Designing a minibinder for dynein regulation protein LC7

How does a small protein grip a surface that is both oily and charged? The target, dynein regulation protein LC7 from Nitrososphaerota, poses this problem at a helical site where methionines and a leucine lie among acidic and basic side chains, beside an arginine-bearing loop. All structures and outcomes here are computed predictions, not measurements.

Target sequence: MSEARNYQSICDQIHKLDPKIRFAGIINERGRLIEGGMKSGLTTFSSAKDDEMLFMELVLRVKMRQDFDTQLGKVKFAMALRDKVLEMSFPIDKHVLFVVSESDVDFGVIPKKIIQIIS

Starting binder, 82 residues: SSAEELERQKREILRRIDRVIRFFKALGDSPEYRAIVRFFELLAEMVRGAESSDEAAHLRDGLEFFKKKLKPFKGFAERVLQ

Modelled complex:
């Protein structure tokens, strides 16, 4: 009997990596947040409805990137650096781990640590 | 039954997605149109996997949200959004 991945533990570990991490959540194949989320005590920059649409869109974009896995190898992560935040998306099983930090986090270090946690 | 209702919901959403796909396939073969078609094909896969009316409604909302981004394409509003 194989053990299922503990997504809550993964999200908890990611929140502990750096105090600038604002969000760590698991988004399923249908764009729904199923574990984790916003760091306790923080307010979102966007509405809950807008977040749901963004989650669906980011999952669809990861799936589109995966169309090239045969040619380029598997997607490890994708990121977008914005004025206010750094957004990071990591394929995990059939889901996407979505992580958001303040924009001044070390984007050369943090994604690599997250990859190590989910490996 | 609730399972029959869910499948009816999914068929309706899939028909709407198919209209978007058919519109861009009819415009011709270009990397941009193929990318739009692929995006909506993947959305259709999500709809087929929905297991509840709440999930189906979520995906329908996503479809309508994404369709609005396509309004600048000539003829789209008239042929698909009508």

Every replacement is made in the binder. Each design is built from and compared with the baseline, the best design so far.

Q: F39, in binder helix 2, rests against target L60 and M64. Does F39S improve predicted affinity?

A: No, predicted affinity is poorer. Serine only grazes those residues, probably leaving exposed the nonpolar surface that the ring covers. The starting design remains the baseline.

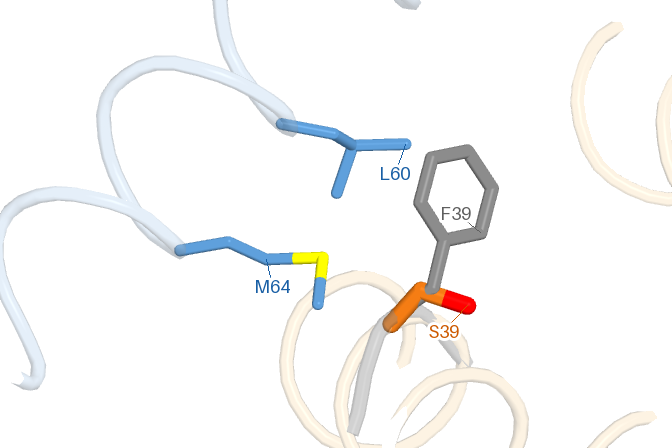
F39S beside target L60 and M64, with the old side chain gray, the new one orange and target residues blue. Dashes in these pictures mark polar contacts in a single prediction; the discussion ignores those that don't recur across predictions.

Q: L43 in helix 2 touches target L60, and F65 in helix 3 touches target M53. Do L43H and F65L disrupt association?

A: Yes, predicted association suffers badly. H43 shifts to target M56, while L65 keeps M53. A polar ring in oily surroundings or reduced cover for M53 could be responsible.

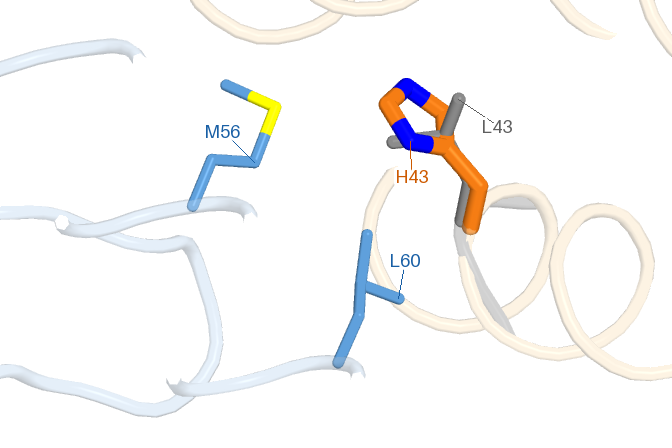
L43H beside target M56 and L60.

Q: A35 in helix 2 grazes target M64, and E55 in helix 3 forms a salt bridge with target R30. Are A35G and E55K harmful or helpful?

A: Very harmful to the modelled complex. G35 still grazes M64, but K55 finds no steady partner. Lysine may repel R30, and glycine may loosen the helix.

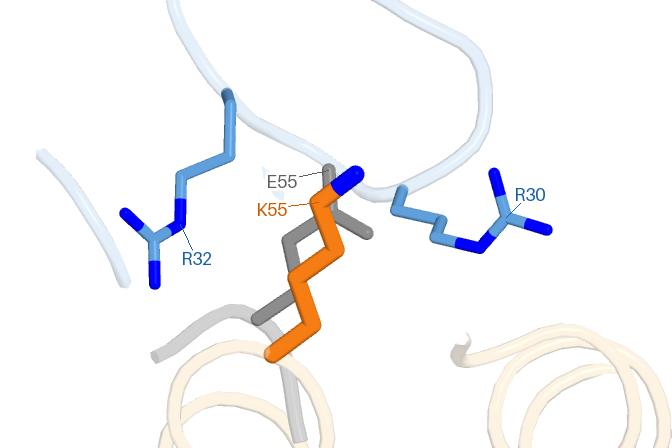
E55K beside target R30 and R32.

Q: Take A35 again, with its slight touch on target M64. Does A35D improve predicted affinity?

A: Yes, predicted affinity is better. D35 forms a salt bridge with target R61, and binder F39 extends its packing to target E57 and R61. The acid apparently uses a charge that alanine cannot. This design becomes the baseline.

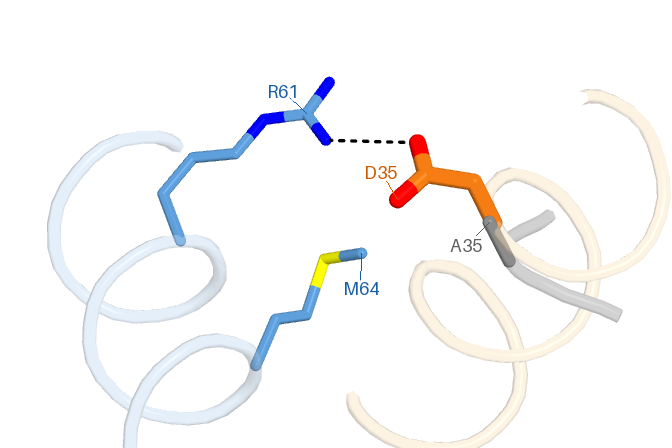
A35D beside target R61 and M64.

Q: M46 in helix 2 nestles among target R30, V59, L60 and K63, while G62 in helix 3 skims target M53 and M56. Do M46F and G62N disrupt association?

A: Yes, severely, in the prediction. F46 trades V59 for M56 and makes a backbone hydrogen bond to R30, and N62 meets both methionines. Binder F39 and L42 lose some packing, however, so the added bulk may unseat helix 2.

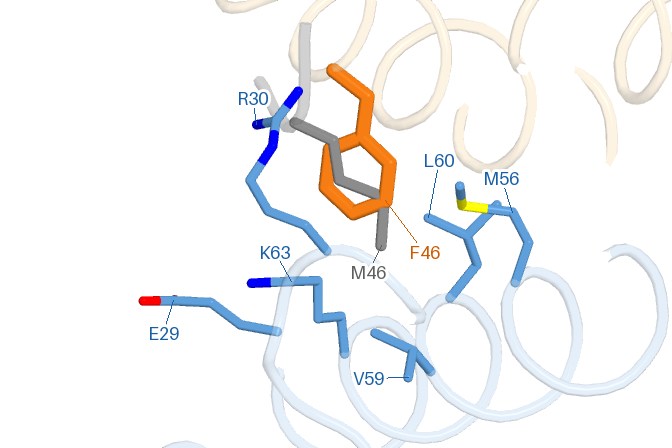
M46F beside target E29, R30, M56, V59, L60 and K63.

Q: G49, ending helix 2, makes a backbone hydrogen bond to target R30, and loop residue E51 has no steady partner. Are G49S and E51K harmful or helpful?

A: Neither; the prediction is roughly neutral. S49 only brushes R30 and K51 stays free, while binder E55 gains packing on R30, perhaps offsetting the lost bond. Neither replacement is kept.

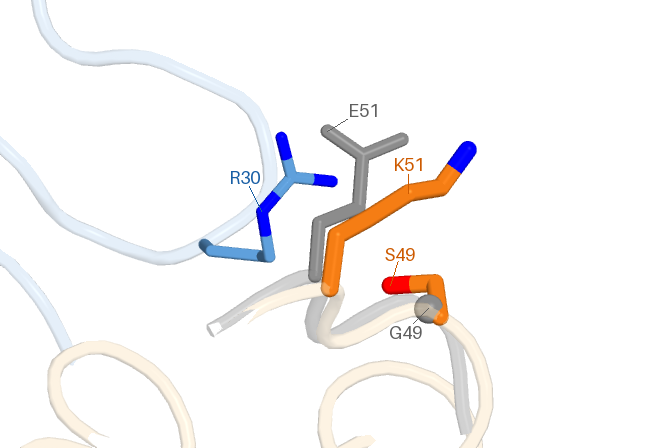
G49S and E51K beside target R30.

Q: F39 now covers target E57, L60, R61 and M64, and L59 in helix 3 touches target M56. Do F39I and L59E improve predicted affinity?

A: No, predicted affinity is far poorer. I39 keeps only L60 and M64, and E59 exchanges M56 for a salt bridge with target R30. The new charge pair seemingly cannot repay the lost packing.

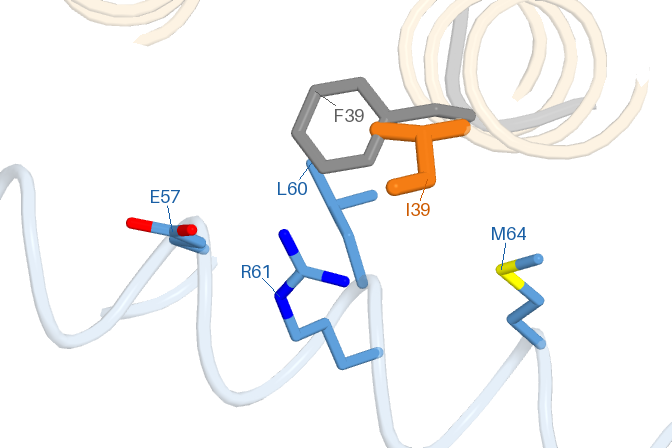
F39I beside target E57, L60, R61 and M64.

Q: R38 in helix 2 lies on target M64 and forms a salt bridge with target D67, while L43 touches target L60. Do R38Y and L43M disrupt association?

A: Yes, computed association is much weaker. Y38 packs against M64 and D67, with a hydrogen bond in place of the salt bridge, and M43 scarcely reaches target M56 and L60. Either loss could matter.

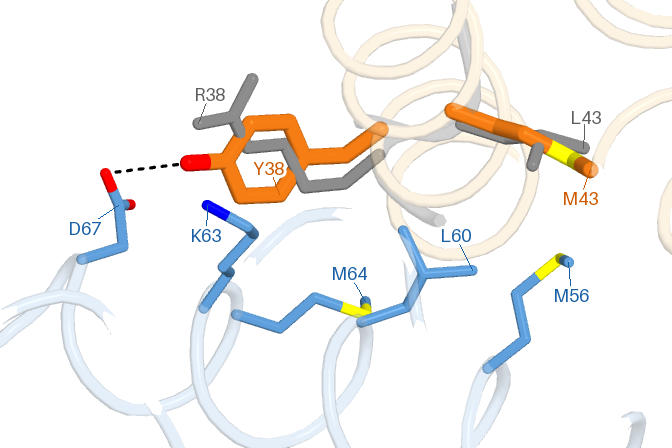
R38Y and L43M beside target M56, L60, K63, M64 and D67.

Q: L59 sits against target M56. Is L59F harmful or helpful?

A: Neither, as modelled. The ring keeps M56 and adds target R30, yet the extra contact brings no clear gain. The baseline keeps leucine.

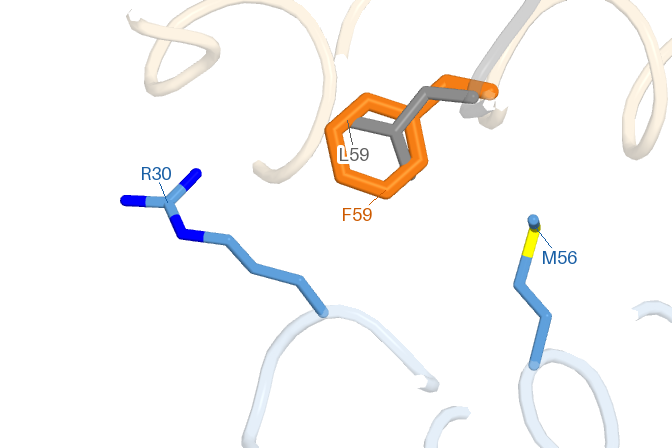
L59F beside target R30 and M56.

Q: L43 leans on target L60. Does L43F improve predicted affinity?

A: No, predicted affinity is about equal. F43 also meets L60, and binder H58 moves a hydrogen bond from target R32 to E52. The ring seems to do the same job as leucine, and it is not carried forward.

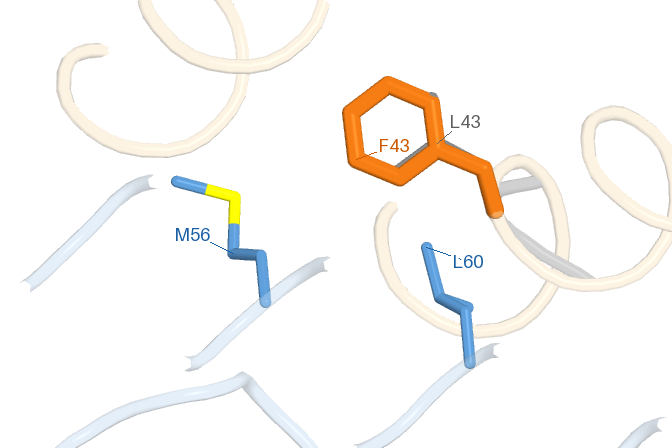
L43F beside target M56 and L60.

Q: A50, in the loop between helices 2 and 3, lightly touches target R30. Is A50D harmful or helpful?

A: Very harmful, by prediction. D50 forms no salt bridge, and binder E55 loses its own with R30. Binder M46 also loses target V59, and binder H58 its hydrogen bond to target R32. The added charge may disturb the loop and its neighbours.

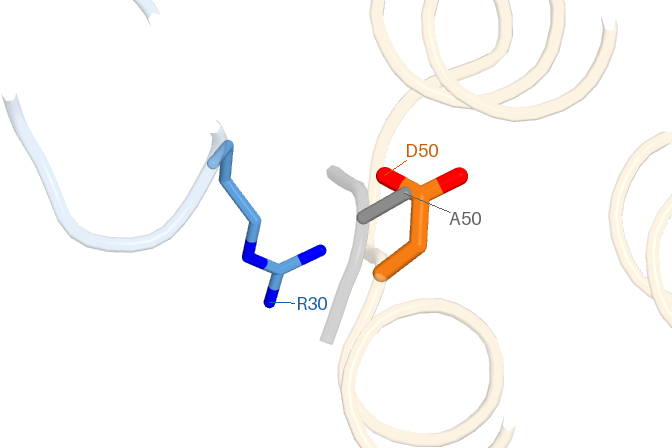
A50D beside target R30.

Q: L42 in helix 2 contacts target K63 and M64, and M46 contacts target R30, V59, L60 and K63. Do L42F and M46I disrupt association?

A: Yes, predicted association falls sharply. F42 adds target D67, but I46 loses V59 and K63. Branched isoleucine may lack methionine's reach, though the new ring could also crowd the interface.

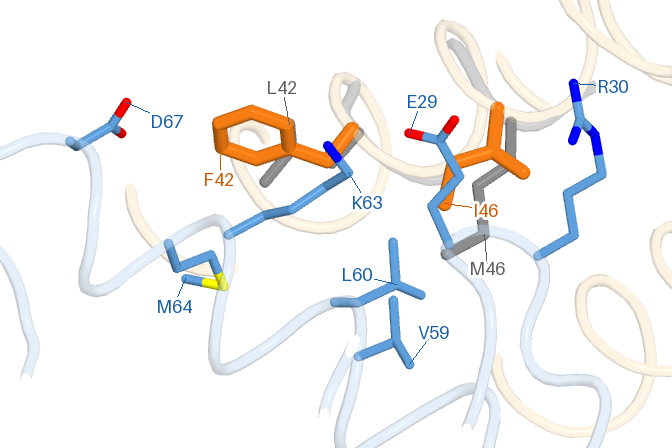
M46I and L42F beside target E29, R30, V59, L60, K63, M64 and D67.

Q: F39 spans target E57, L60, R61 and M64, and E55 pairs with target R30. Do F39L and E55K improve predicted affinity?

A: No, predicted affinity is far poorer. The binder cannot be placed reliably, so its contacts are unknown. Losing the ring and reversing the charge are both plausible causes.

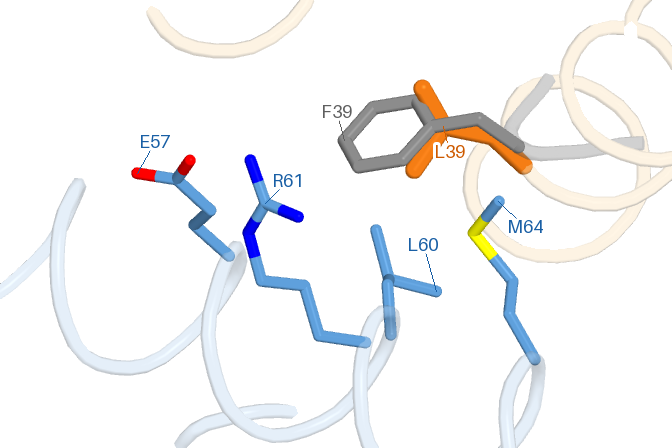
F39L beside target E57, L60, R61 and M64.

Q: F39 covers that same patch, while E51 has no lasting target contact. Do F39Y and E51N disrupt association?

A: Yes, modelled association is badly disrupted. Y39 retains target L60 and M64 but loses E57 and R61, and N51 just brushes target R30. The lost packing points to tyrosine, though this pair cannot establish that.

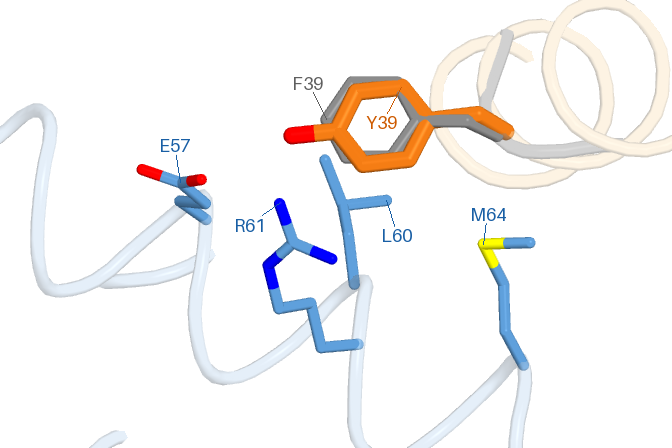
F39Y, from the design with E51N, beside target E57, L60, R61 and M64.

Q: R38 touches target M64 and pairs with target D67. Is R38Y alone harmful or helpful?

A: Very harmful to the predicted complex, even without L43M. Tyrosine touches both residues and hydrogen-bonds to D67, which suggests that arginine's positive charge is what is missed.

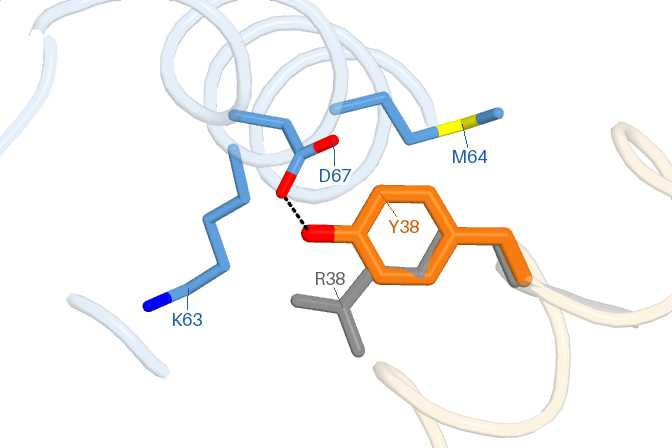
R38Y beside target K63, M64 and D67.

Q: E55 pairs with target R30, and F66 in helix 3 lies across target M56, E57 and L60. Do E55K and F66E improve predicted affinity?

A: No, expected affinity is far poorer, and no dependable arrangement emerges. Lysine would face a like charge, and glutamate would put an acid on an oily patch beside E57. Either could be costly.

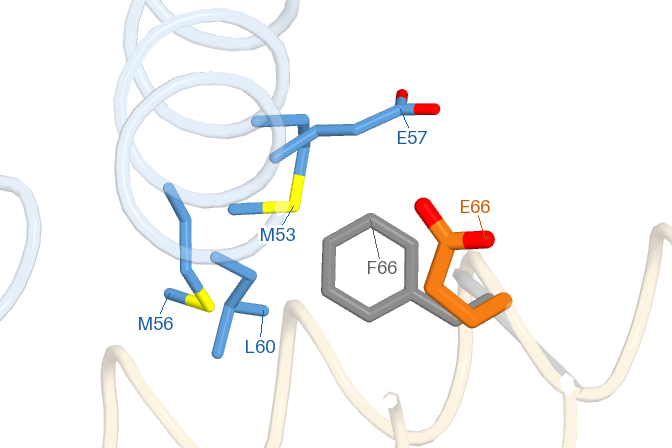
F66E laid onto the earlier design's pose, beside target M53, M56, E57 and L60.

Q: R38 holds target M64 and D67, and F66 covers target M56, E57 and L60. Do R38P and F66L disrupt association?

A: Yes, predicted association is far weaker, with the placement too uncertain to read contacts. Proline removes the charge and may distort helix 2, while leucine offers less surface than the ring.

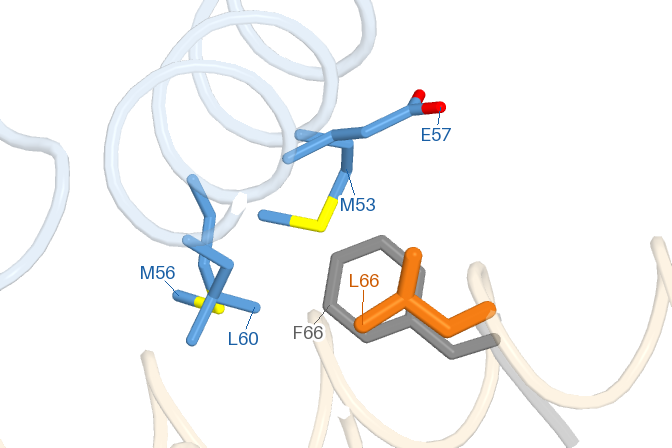
F66L beside target M53, M56, E57 and L60.

Q: Return to F39, over target E57, L60, R61 and M64. Is F39Y alone harmful or helpful?

A: Very harmful, as computed, so the damage does not require E51N. Y39 again keeps only L60 and M64. Its hydroxyl probably finds too little room or no suitable partner.

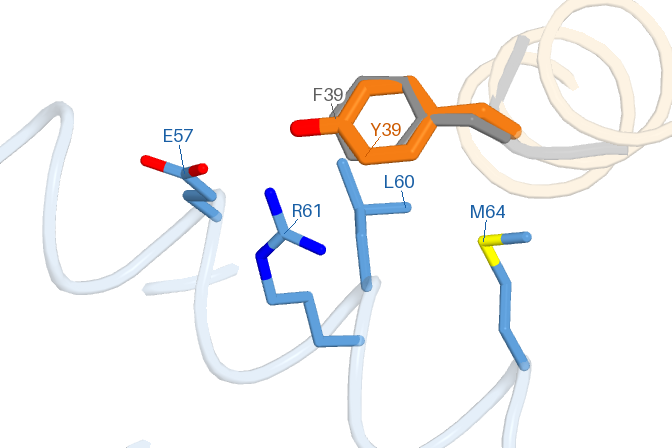
F39Y beside target E57, L60, R61 and M64.

Q: E55 forms a salt bridge with target R30, and L59 touches target M56. Do E55D and L59F improve predicted affinity?

A: Yes, predicted affinity is better. D55 bridges to both target R30 and R32, F59 lies against R30 and M56, and binder E51 gains a salt bridge with R30. Since L59F alone is neutral, the shorter acid likely supplies the gain, by itself or together with the ring. Both replacements are kept.

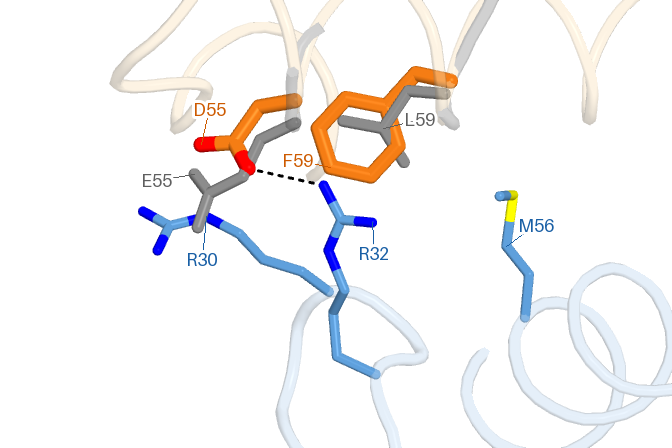
L59F and E55D beside target R30, R32 and M56.

The best design overall carries A35D, E55D and L59F. It is predicted to bind far better than the starting design, and its interface is modelled with confidence.

Final binder: SSAEELERQKREILRRIDRVIRFFKALGDSPEYRDIVRFFELLAEMVRGAESSDDAAHFRDGLEFFKKKLKPFKGFAERVLQ

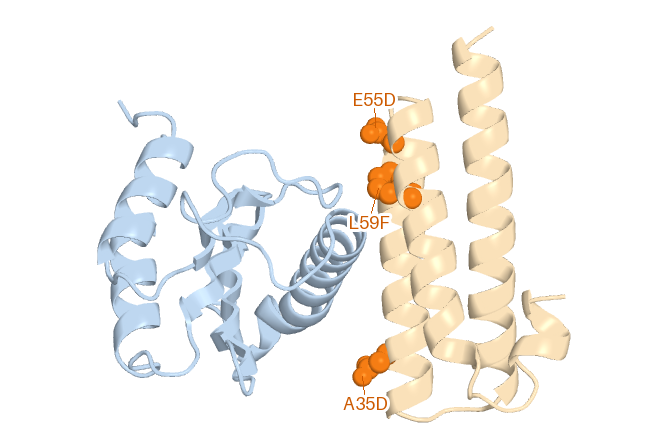
The whole final complex, with the target pale blue, the binder pale orange and the side chains that differ from the start as orange spheres.

What, then, does this target want? The predictions favor a nonpolar centre over target M53, M56, L60 and M64, supplied by binder F39, L42, L43, M46, F59, F65 and F66. Position 39 is the clearest case, where phenylalanine beats both serine and tyrosine. Positions 43 and 59 accept leucine or phenylalanine. The case for keeping L42, M46, F65 and F66 is less direct, since they are changed only alongside other replacements.

Around that centre, the predictions favor matched charges: binder R38 against target D67, and binder E51, D54 and D55 around target R30 and R32. Aspartate is also favored at binder position 35, although in the final complex it rests on target M64 without its earlier salt bridge to R61. Binder D61 and K69 pair with target K49 and E57, but their importance is untested.

The predictions argue against polar side chains in the centre, tyrosine in place of R38 and aspartate at position 50. Every design with lysine at 55 also fares far worse, though each has a second replacement. An acid near this target's arginines appears to help only when its position lets it pair without disturbing its neighbours.